# Substitutions in a nanobody against a DUF3568 family protein

A leucine on a loop of the target, a DUF3568 family protein from Planctomycetota, sits among several side chains of the starting binder, a 123-residue nanobody. The rest of the site lies mostly along the target's strands.

Target sequence: MKTRIIWAALLSTVALAPLGCKTTIVDPVSQSRATYRMGKLTAEEPREIDAVYTASEQAMSELGLKVVQRTKDALQAELVARDAQDKKVSVKLLSITKDTTRVTIDISPVEKAQRIHSAIRDNLGL

Starting nanobody: QVQLVESGGGLVQAGGSLRLSCAASGFLDGVINYGWYRQAPGKEREFVAAIFVSDDSTYYADSVKGRFTISRDNAKNTVYLQMNSLKPEDTAVYYCAVHKLPLYNPAEYDEYWGQGTQVTVSS

Predicted structure:
Amino acid sequence: MKTRIIWAALLSTVALAPLGCKTTIVDPVSQSRATYRMGKLTAEEPREIDAVYTASEQAMSELGLKVVQRTKDALQAELVARDAQDKKVSVKLLSITKDTTRVTIDISPVEKAQRIHSAIRDNLGL
Amino acid sequence: QVQLVESGGGLVQAGGSLRLSCAASGFLDGVINYGWYRQAPGKEREFVAAIFVSDDSTYYADSVKGRFTISRDNAKNTVYLQMNSLKPEDTAVYYCAVHKLPLYNPAEYDEYWGQGTQVTVSS
């Protein structure tokens, strides 16, 4: 059952974060958790790296991001893309266990990172 | 700063066994996984096996499943690769690698490599 995330719900946790510290972001429908700090959104997903890589590539394509670099092995991966203003976006993946992948999305502001993260989770069925 | 030193390589006949060791030293806080990779002459480096620090789960390349076993000894900060039923196709330089979360920027990770150890399997 696919959960639709409304834009108003994505703003609720950012306003409570202490200045200069990491920000915990909770999607109220899916209960997913991410941390945003220094221009990077980080989350751990209960999926193996191959599945997360495919979901990430699909998410970037769906959001109109042009992937310009791809690296991938069994323990880590990176997708680098450009948006319509030629700004760099990266998604880095690291295997934490064989079934858990850490995702790092490097883009500002946090709302853009959240859109990519939500699309990745949708593509993973999460 | 992490240093990795591989040992245990050598010349062995097909069907034989070798055990590789990877001794890790330096600042090891934040290590997430240990991996073994190999590179044969004229080929790209390829993944062999990994062990994950959080739960000791393991993952193997299809070409080595059932023949190779990765393990670690946390007290010695050492990771092992037991290689059984060796084939000439296993001939390569074997590298140990580590991925680690740095204390100062936990949204990134660092990657460290050993210098490699030669394994030669004769027919």

All structures and effects on binding here come from computation, not experiment. Residues are numbered sequentially along each chain, without an antibody numbering scheme.

The leucine is the target's Leu75, contacted by the nanobody's framework and all three binding loops, CDR1 to CDR3. CDR2 also covers target residues Ser95 to Lys98, while CDR3 reaches Gln76, Leu94, Lys40 and Lys92. Each mutant is made from the best design so far and compared with it.

## L101F/Y109D

The binder bearing L101F/Y109D is predicted to engage the target far less tightly than the starting design. Before these CDR3 changes, Leu101 lies against the target's Arg102, and Tyr109 covers Leu94 and hydrogen-bonds to Gln76. The mutant cannot be placed reliably, so its contacts are unknown. Replacing a ring with a charge beside a leucine is plausibly costly, but Phe101 may contribute too.

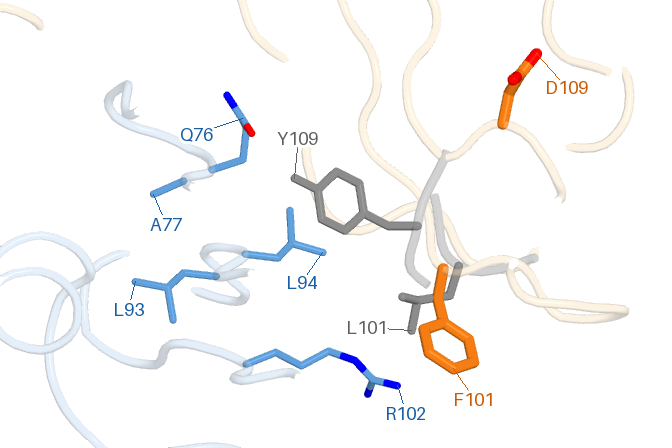
L101F/Y109D laid onto the earlier pose near target Gln76, Leu94 and Arg102, with old side chains gray, new ones orange and target residues blue. Throughout, dashed lines are the polar contacts of just the one model drawn; the text goes by what most predictions agree on, which may be fewer bonds.

## H99D/E111Y

Against the same baseline, H99D/E111Y sharply lowers predicted affinity. In CDR3, His99 originally touches the target's Leu75, Gln76 and Leu94, while Glu111 only grazes Gln76. Again no trustworthy pose emerges. Aspartate may be poorly suited to lying between leucines, though its effect cannot be separated from the tyrosine's.

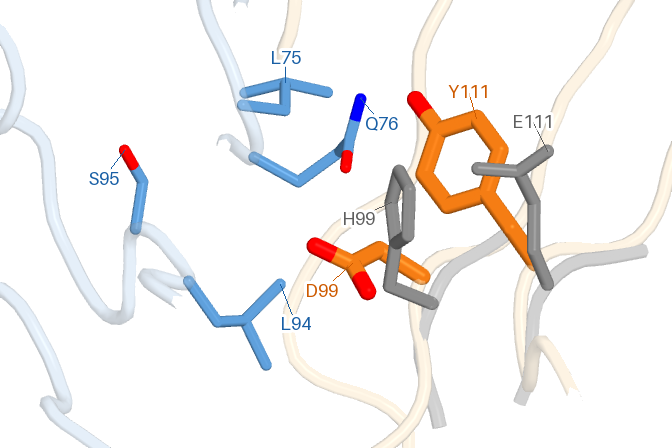
H99D/E111Y laid onto the earlier pose, with target Leu75, Gln76 and Leu94.

## S54A/Y104D

The computed verdict on S54A/Y104D is that it stabilizes binding. CDR2 position 54 skims the target's Ile96 and Thr97 as either serine or alanine. In CDR3, Tyr104 has no lasting contact, whereas Asp104 hydrogen-bonds through its backbone to the target's Arg37. A negative charge may also suit this basic neighborhood, but neither substitution is tested alone. Both are carried forward.

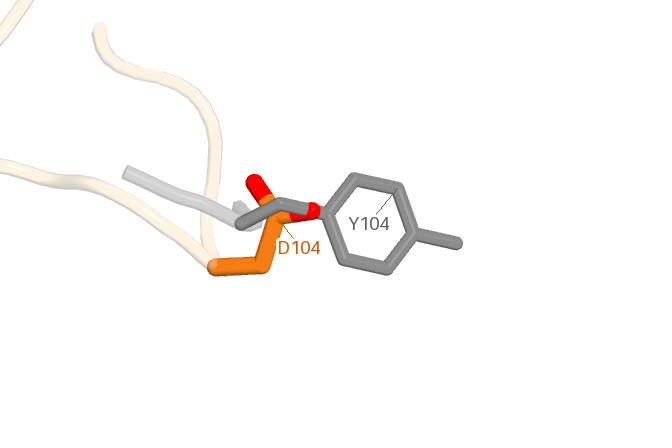
Y104D, with no target residue close enough to be drawn.

## D55N/S57Y

All told, the D55N/S57Y mutant is expected to bind much more weakly. In CDR2, Asp55 rests against the target's Thr97, and Ser57 hydrogen-bonds to the backbone of Lys98. Asn55 loses its contact, and Tyr57 leans on Lys98 without that bond. The binder's Phe52 also loses Lys98, and its Tyr37 loses Leu75, suggesting a disturbance that spreads beyond the substituted positions.

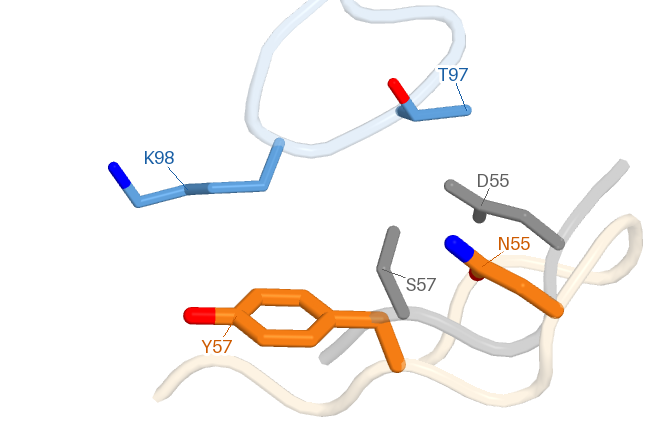
D55N/S57Y beside target Thr97 and Lys98.

## E108D

With E108D, predicted affinity is essentially neither gained nor lost. Glu108 in CDR3 forms salt bridges with the target's Lys40 and Lys92. The shorter aspartate keeps only the Lys40 bridge, so the link to Lys92 appears dispensable. Glu108 stays.

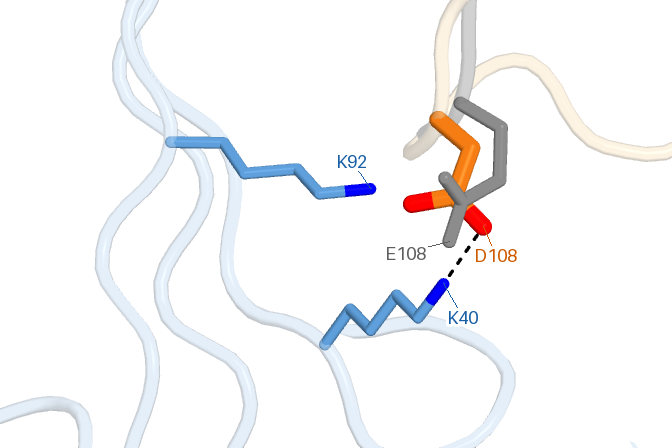
E108D with target Lys40 and Lys92.

## D55S/S57T

The binder bearing D55S/S57T is modelled as engaging the target less tightly than the best design so far. Ser55 only brushes the target's Thr97, and Thr57 makes no lasting contact in place of serine's bond to the Lys98 backbone. As with D55N/S57Y, both the Asp55 charge and that bond disappear, so their roles cannot be distinguished here.

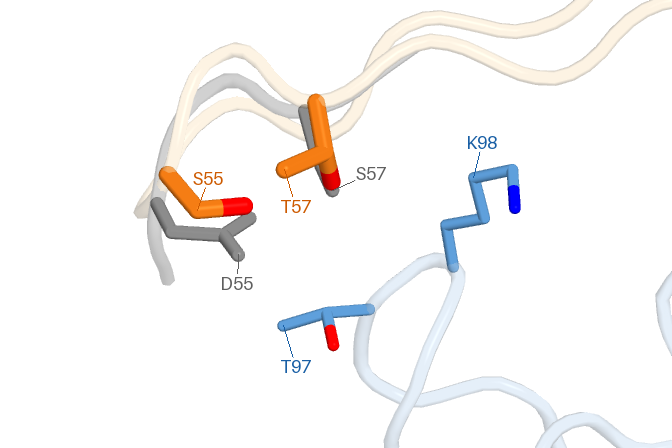
D55S/S57T beside target Thr97 and Lys98.

## G35M/F52N

Relative to the best design so far, G35M/F52N lowers predicted affinity. Met35 in CDR1 contacts the target's Leu75, which glycine hardly reaches. In CDR2, Phe52 spans Leu75 and Ser95 to Lys98, whereas Asn52 offers just a hydrogen bond to the Ile96 backbone.

The binder's Tyr59 gains Leu75, but its Tyr37 and Phe47 lose it, and Asp55 leaves the target's Thr97. A small polar group probably cannot replace the broad ring, although methionine may also crowd its neighbors.

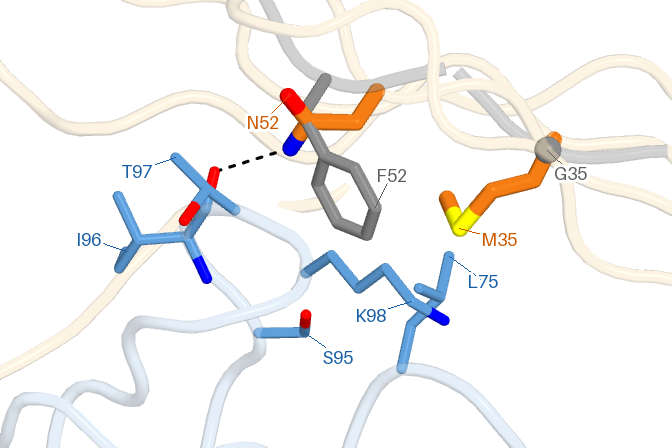
G35M/F52N with target Leu75 and Ser95 to Lys98.

## Y109W

Y109W comes out as stabilizing for binding in the prediction. Like tyrosine, Trp109 hydrogen-bonds to the target's Gln76 and covers Leu94, but its nonpolar contact shifts from Gln76 to Lys92 and Leu93. The binder's Glu111 gains a hydrogen bond to Gln76, while its Tyr37 loses Leu75.

This lone substitution earns the credit, probably because the larger indole covers more of the strand while still donating a hydrogen bond. Trp109 is carried forward.

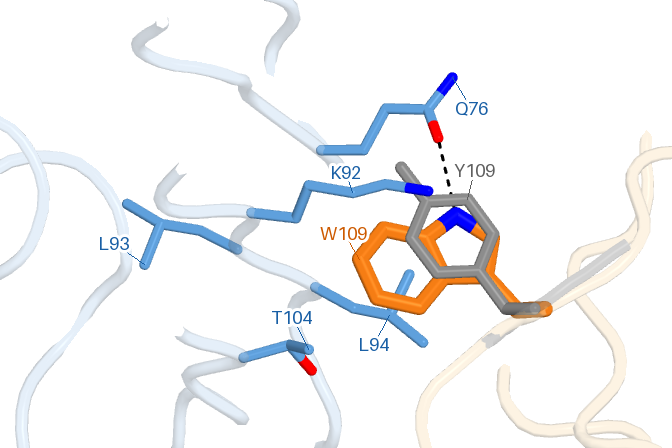
Y109W with target Gln76, Lys92, Leu93 and Leu94.

## T58L/N105G

Overall, the T58L/N105G mutant is predicted to bind more weakly. CDR2 position 58 grazes the target's Lys98 either way, and CDR3's Gly105 gives up asparagine's faint contact with Arg37. Nearby, Pro106 loses its backbone hydrogen bond to the target's Arg102, and Ala107 shifts from Lys40 to Thr42. Glycine may loosen this loop, but other contacts are gained and the cause is uncertain.

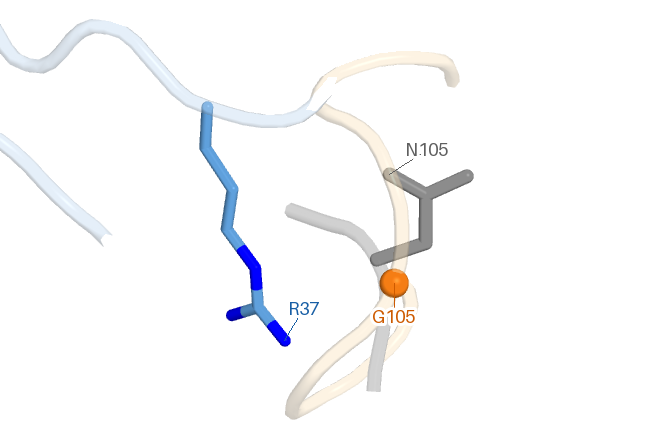
N105G near target Arg37.

## I32Y/H99V

As a result of I32Y/H99V, much predicted affinity is lost. Tyr32 in CDR1 keeps isoleucine's contact with the target's Ile96 and adds Leu94. Val99 retains Leu94 but not Leu75 or Gln76. The binder also loses the hydrogen bonds from Asn33 to the target's Ser95 backbone and from Tyr37 to Asp73. Either the bulky tyrosine or the missing histidine could unsettle this region.

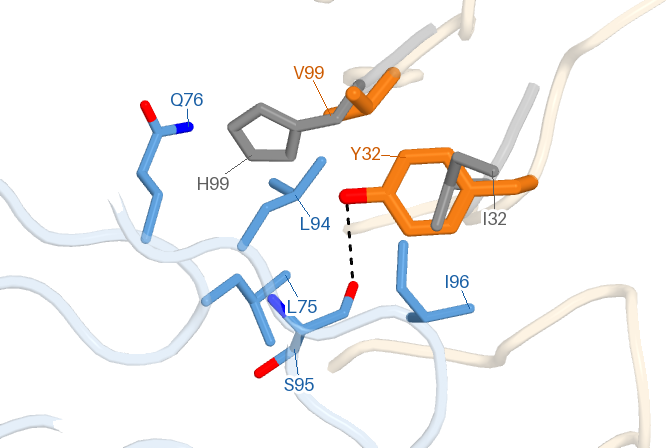
I32Y/H99V with target Leu75, Gln76, Leu94 and Ile96.

## F52W/H99P

The binder bearing F52W/H99P is expected to hold the target far less tightly than the best design so far. Trp52 preserves the phenylalanine's contacts and adds a hydrogen bond to the target's Ser95 backbone. Pro99, however, keeps only Leu94, and the binder's Asn33 and Ser57 lose their bonds to the target backbone. Suspicion falls on losing His99, though tryptophan may also displace Asn33.

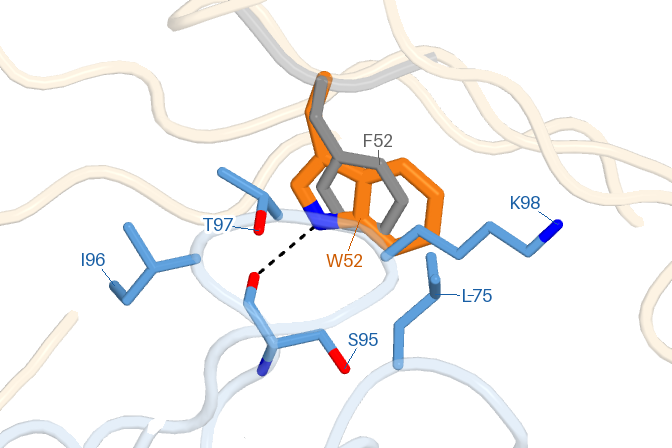
F52W with target Leu75 and Ser95 to Lys98.

## N105D

N105D keeps computed affinity at about the baseline. Asn105 in CDR3 hardly touches the target's Arg37, while aspartate forms a salt bridge with it. The attraction may be offset by the cost of taking both charges partly out of water. Asn105 stays.

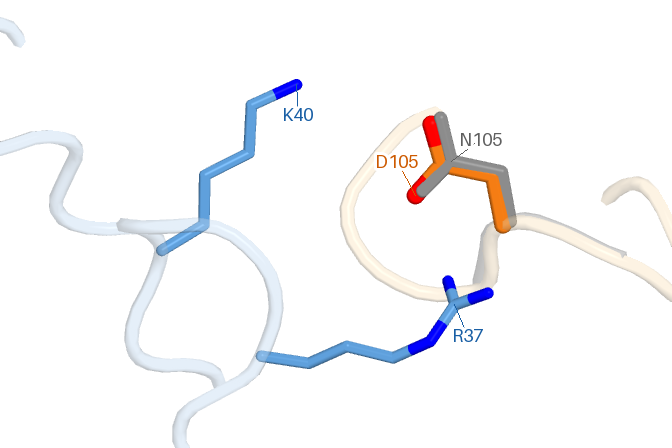
N105D with target Arg37 and Lys40.

## H99E/L101W

The model rates H99E/L101W as strongly destabilizing for binding. Glu99 hydrogen-bonds to the target's Gln76 but leaves Leu75 and Leu94. Trp101 lies against Leu94, Ile96 and Arg102, where Leu101 now makes only light contact. Once more, the binder's Asn33 and Tyr37 lose their hydrogen bonds. The recurring losses suggest that His99 helps seat these neighbors, though it is never changed alone.

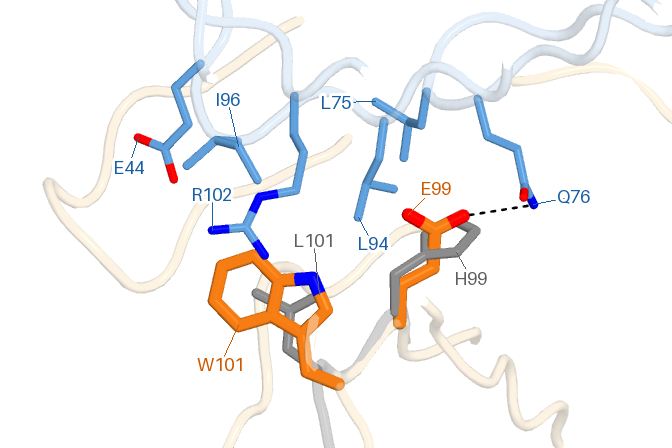
H99E/L101W with target Leu75, Gln76, Leu94, Ile96 and Arg102.

## F52P/W109I

Taken together, F52P/W109I gives much weaker predicted binding. It removes the CDR2 ring spanning the target's Leu75 and Ser95 to Lys98, along with the CDR3 ring covering Lys92 to Leu94 and bonding to Gln76. No dependable pose is found. Both replacements are nonpolar, so hydrophobicity alone seems insufficient without the right size and shape.

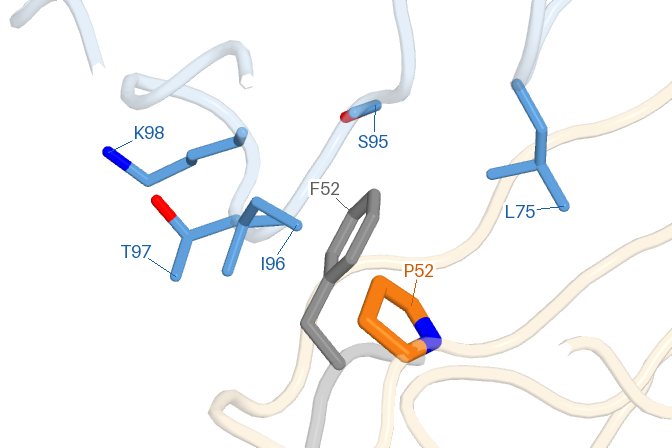
F52P with target Leu75 and Ser95 to Lys98.

## I32V/S57G

With I32V/S57G, predicted affinity is gained. Val32 keeps the target's Ile96 and adds Leu94, which the binder's Leu101 now also contacts, while His99 loses Gln76. Gly57 gives up the hydrogen bond to the target's Lys98 backbone.

That bond is therefore not essential, hinting that the earlier CDR2 losses stem from replacing Asp55 or enlarging residue 57. A closer fit around Leu94 may explain the gain, but neither substitution is isolated. Both are carried forward.

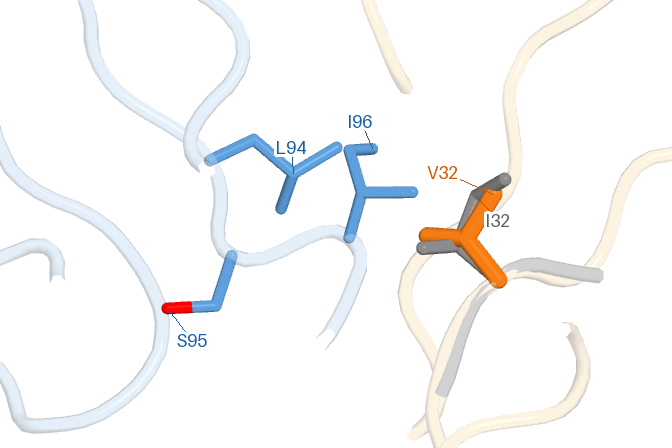
I32V with target Leu94, Ser95 and Ile96.

## G35P/Y59M

The binder bearing G35P/Y59M is predicted to engage the target about as tightly as the best design so far. Pro35 in CDR1 contacts the target's Leu75, and Met59 in CDR2 adds Leu75 to tyrosine's contacts with Ala74 and Lys98. The binder's His99 regains Gln76, but Leu101 loses Leu94. The extra packing brings no net benefit, and neither substitution is kept.

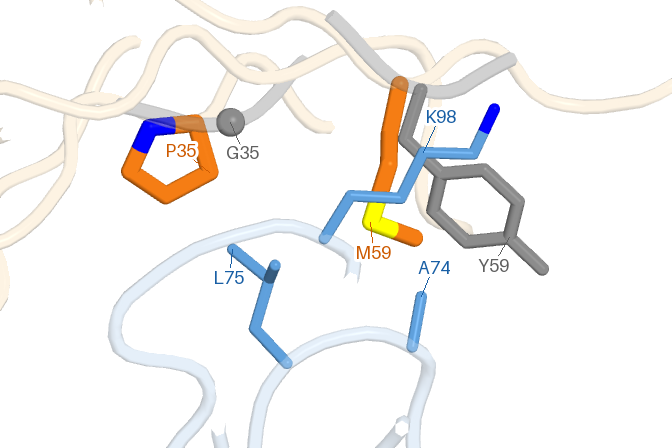
G35P/Y59M with target Ala74, Leu75 and Lys98.

## The resulting design

The best design overall carries I32V/S54A/S57G/Y104D/Y109W. It is predicted to bind far more strongly than the starting nanobody, with a confidently modelled interface.

Final sequence: QVQLVESGGGLVQAGGSLRLSCAASGFLDGVVNYGWYRQAPGKEREFVAAIFVADDGTYYADSVKGRFTISRDNAKNTVYLQMNSLKPEDTAVYYCAVHKLPLDNPAEWDEYWGQGTQVTVSS

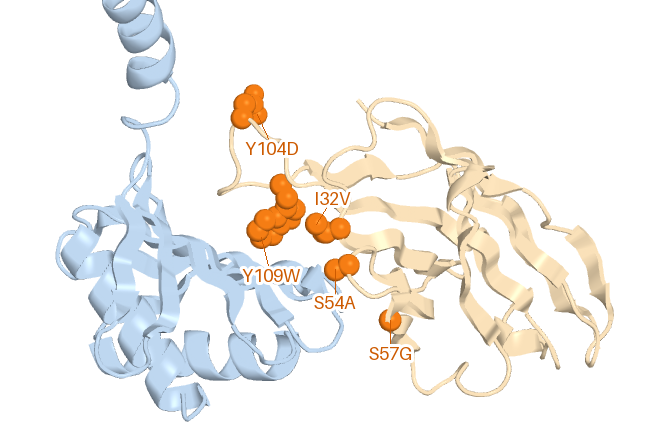
The final complex, with the target pale blue, the binder pale orange and side chains that differ from the start as orange spheres.

## What this target wants from a binder

The predictions favor broad rings over the target's Leu75 and its Lys92 to Lys98 stretch. The clearest evidence is for tryptophan at binder position 109, covering the strand while hydrogen-bonding to Gln76. Paired substitutions also support keeping Phe52, and His99 against the target's Leu75 and Leu94.

Around this core, they favor a modest nonpolar residue at binder position 32, aspartate at 55 and a small residue at 57, with Ala54 and Asp104 supported as a pair. The hydrogen bonds from the binder's Asn33 to Ser95 and Tyr37 to Asp73 appear worth preserving, and either acidic residue at 108 can pair with the target's Lys40.

They argue against shrinking the central rings or putting acidic side chains against the target's leucines. More contact is not automatically better: neither a new salt bridge to the target's Arg37 nor extra packing around Leu75 improves predicted binding.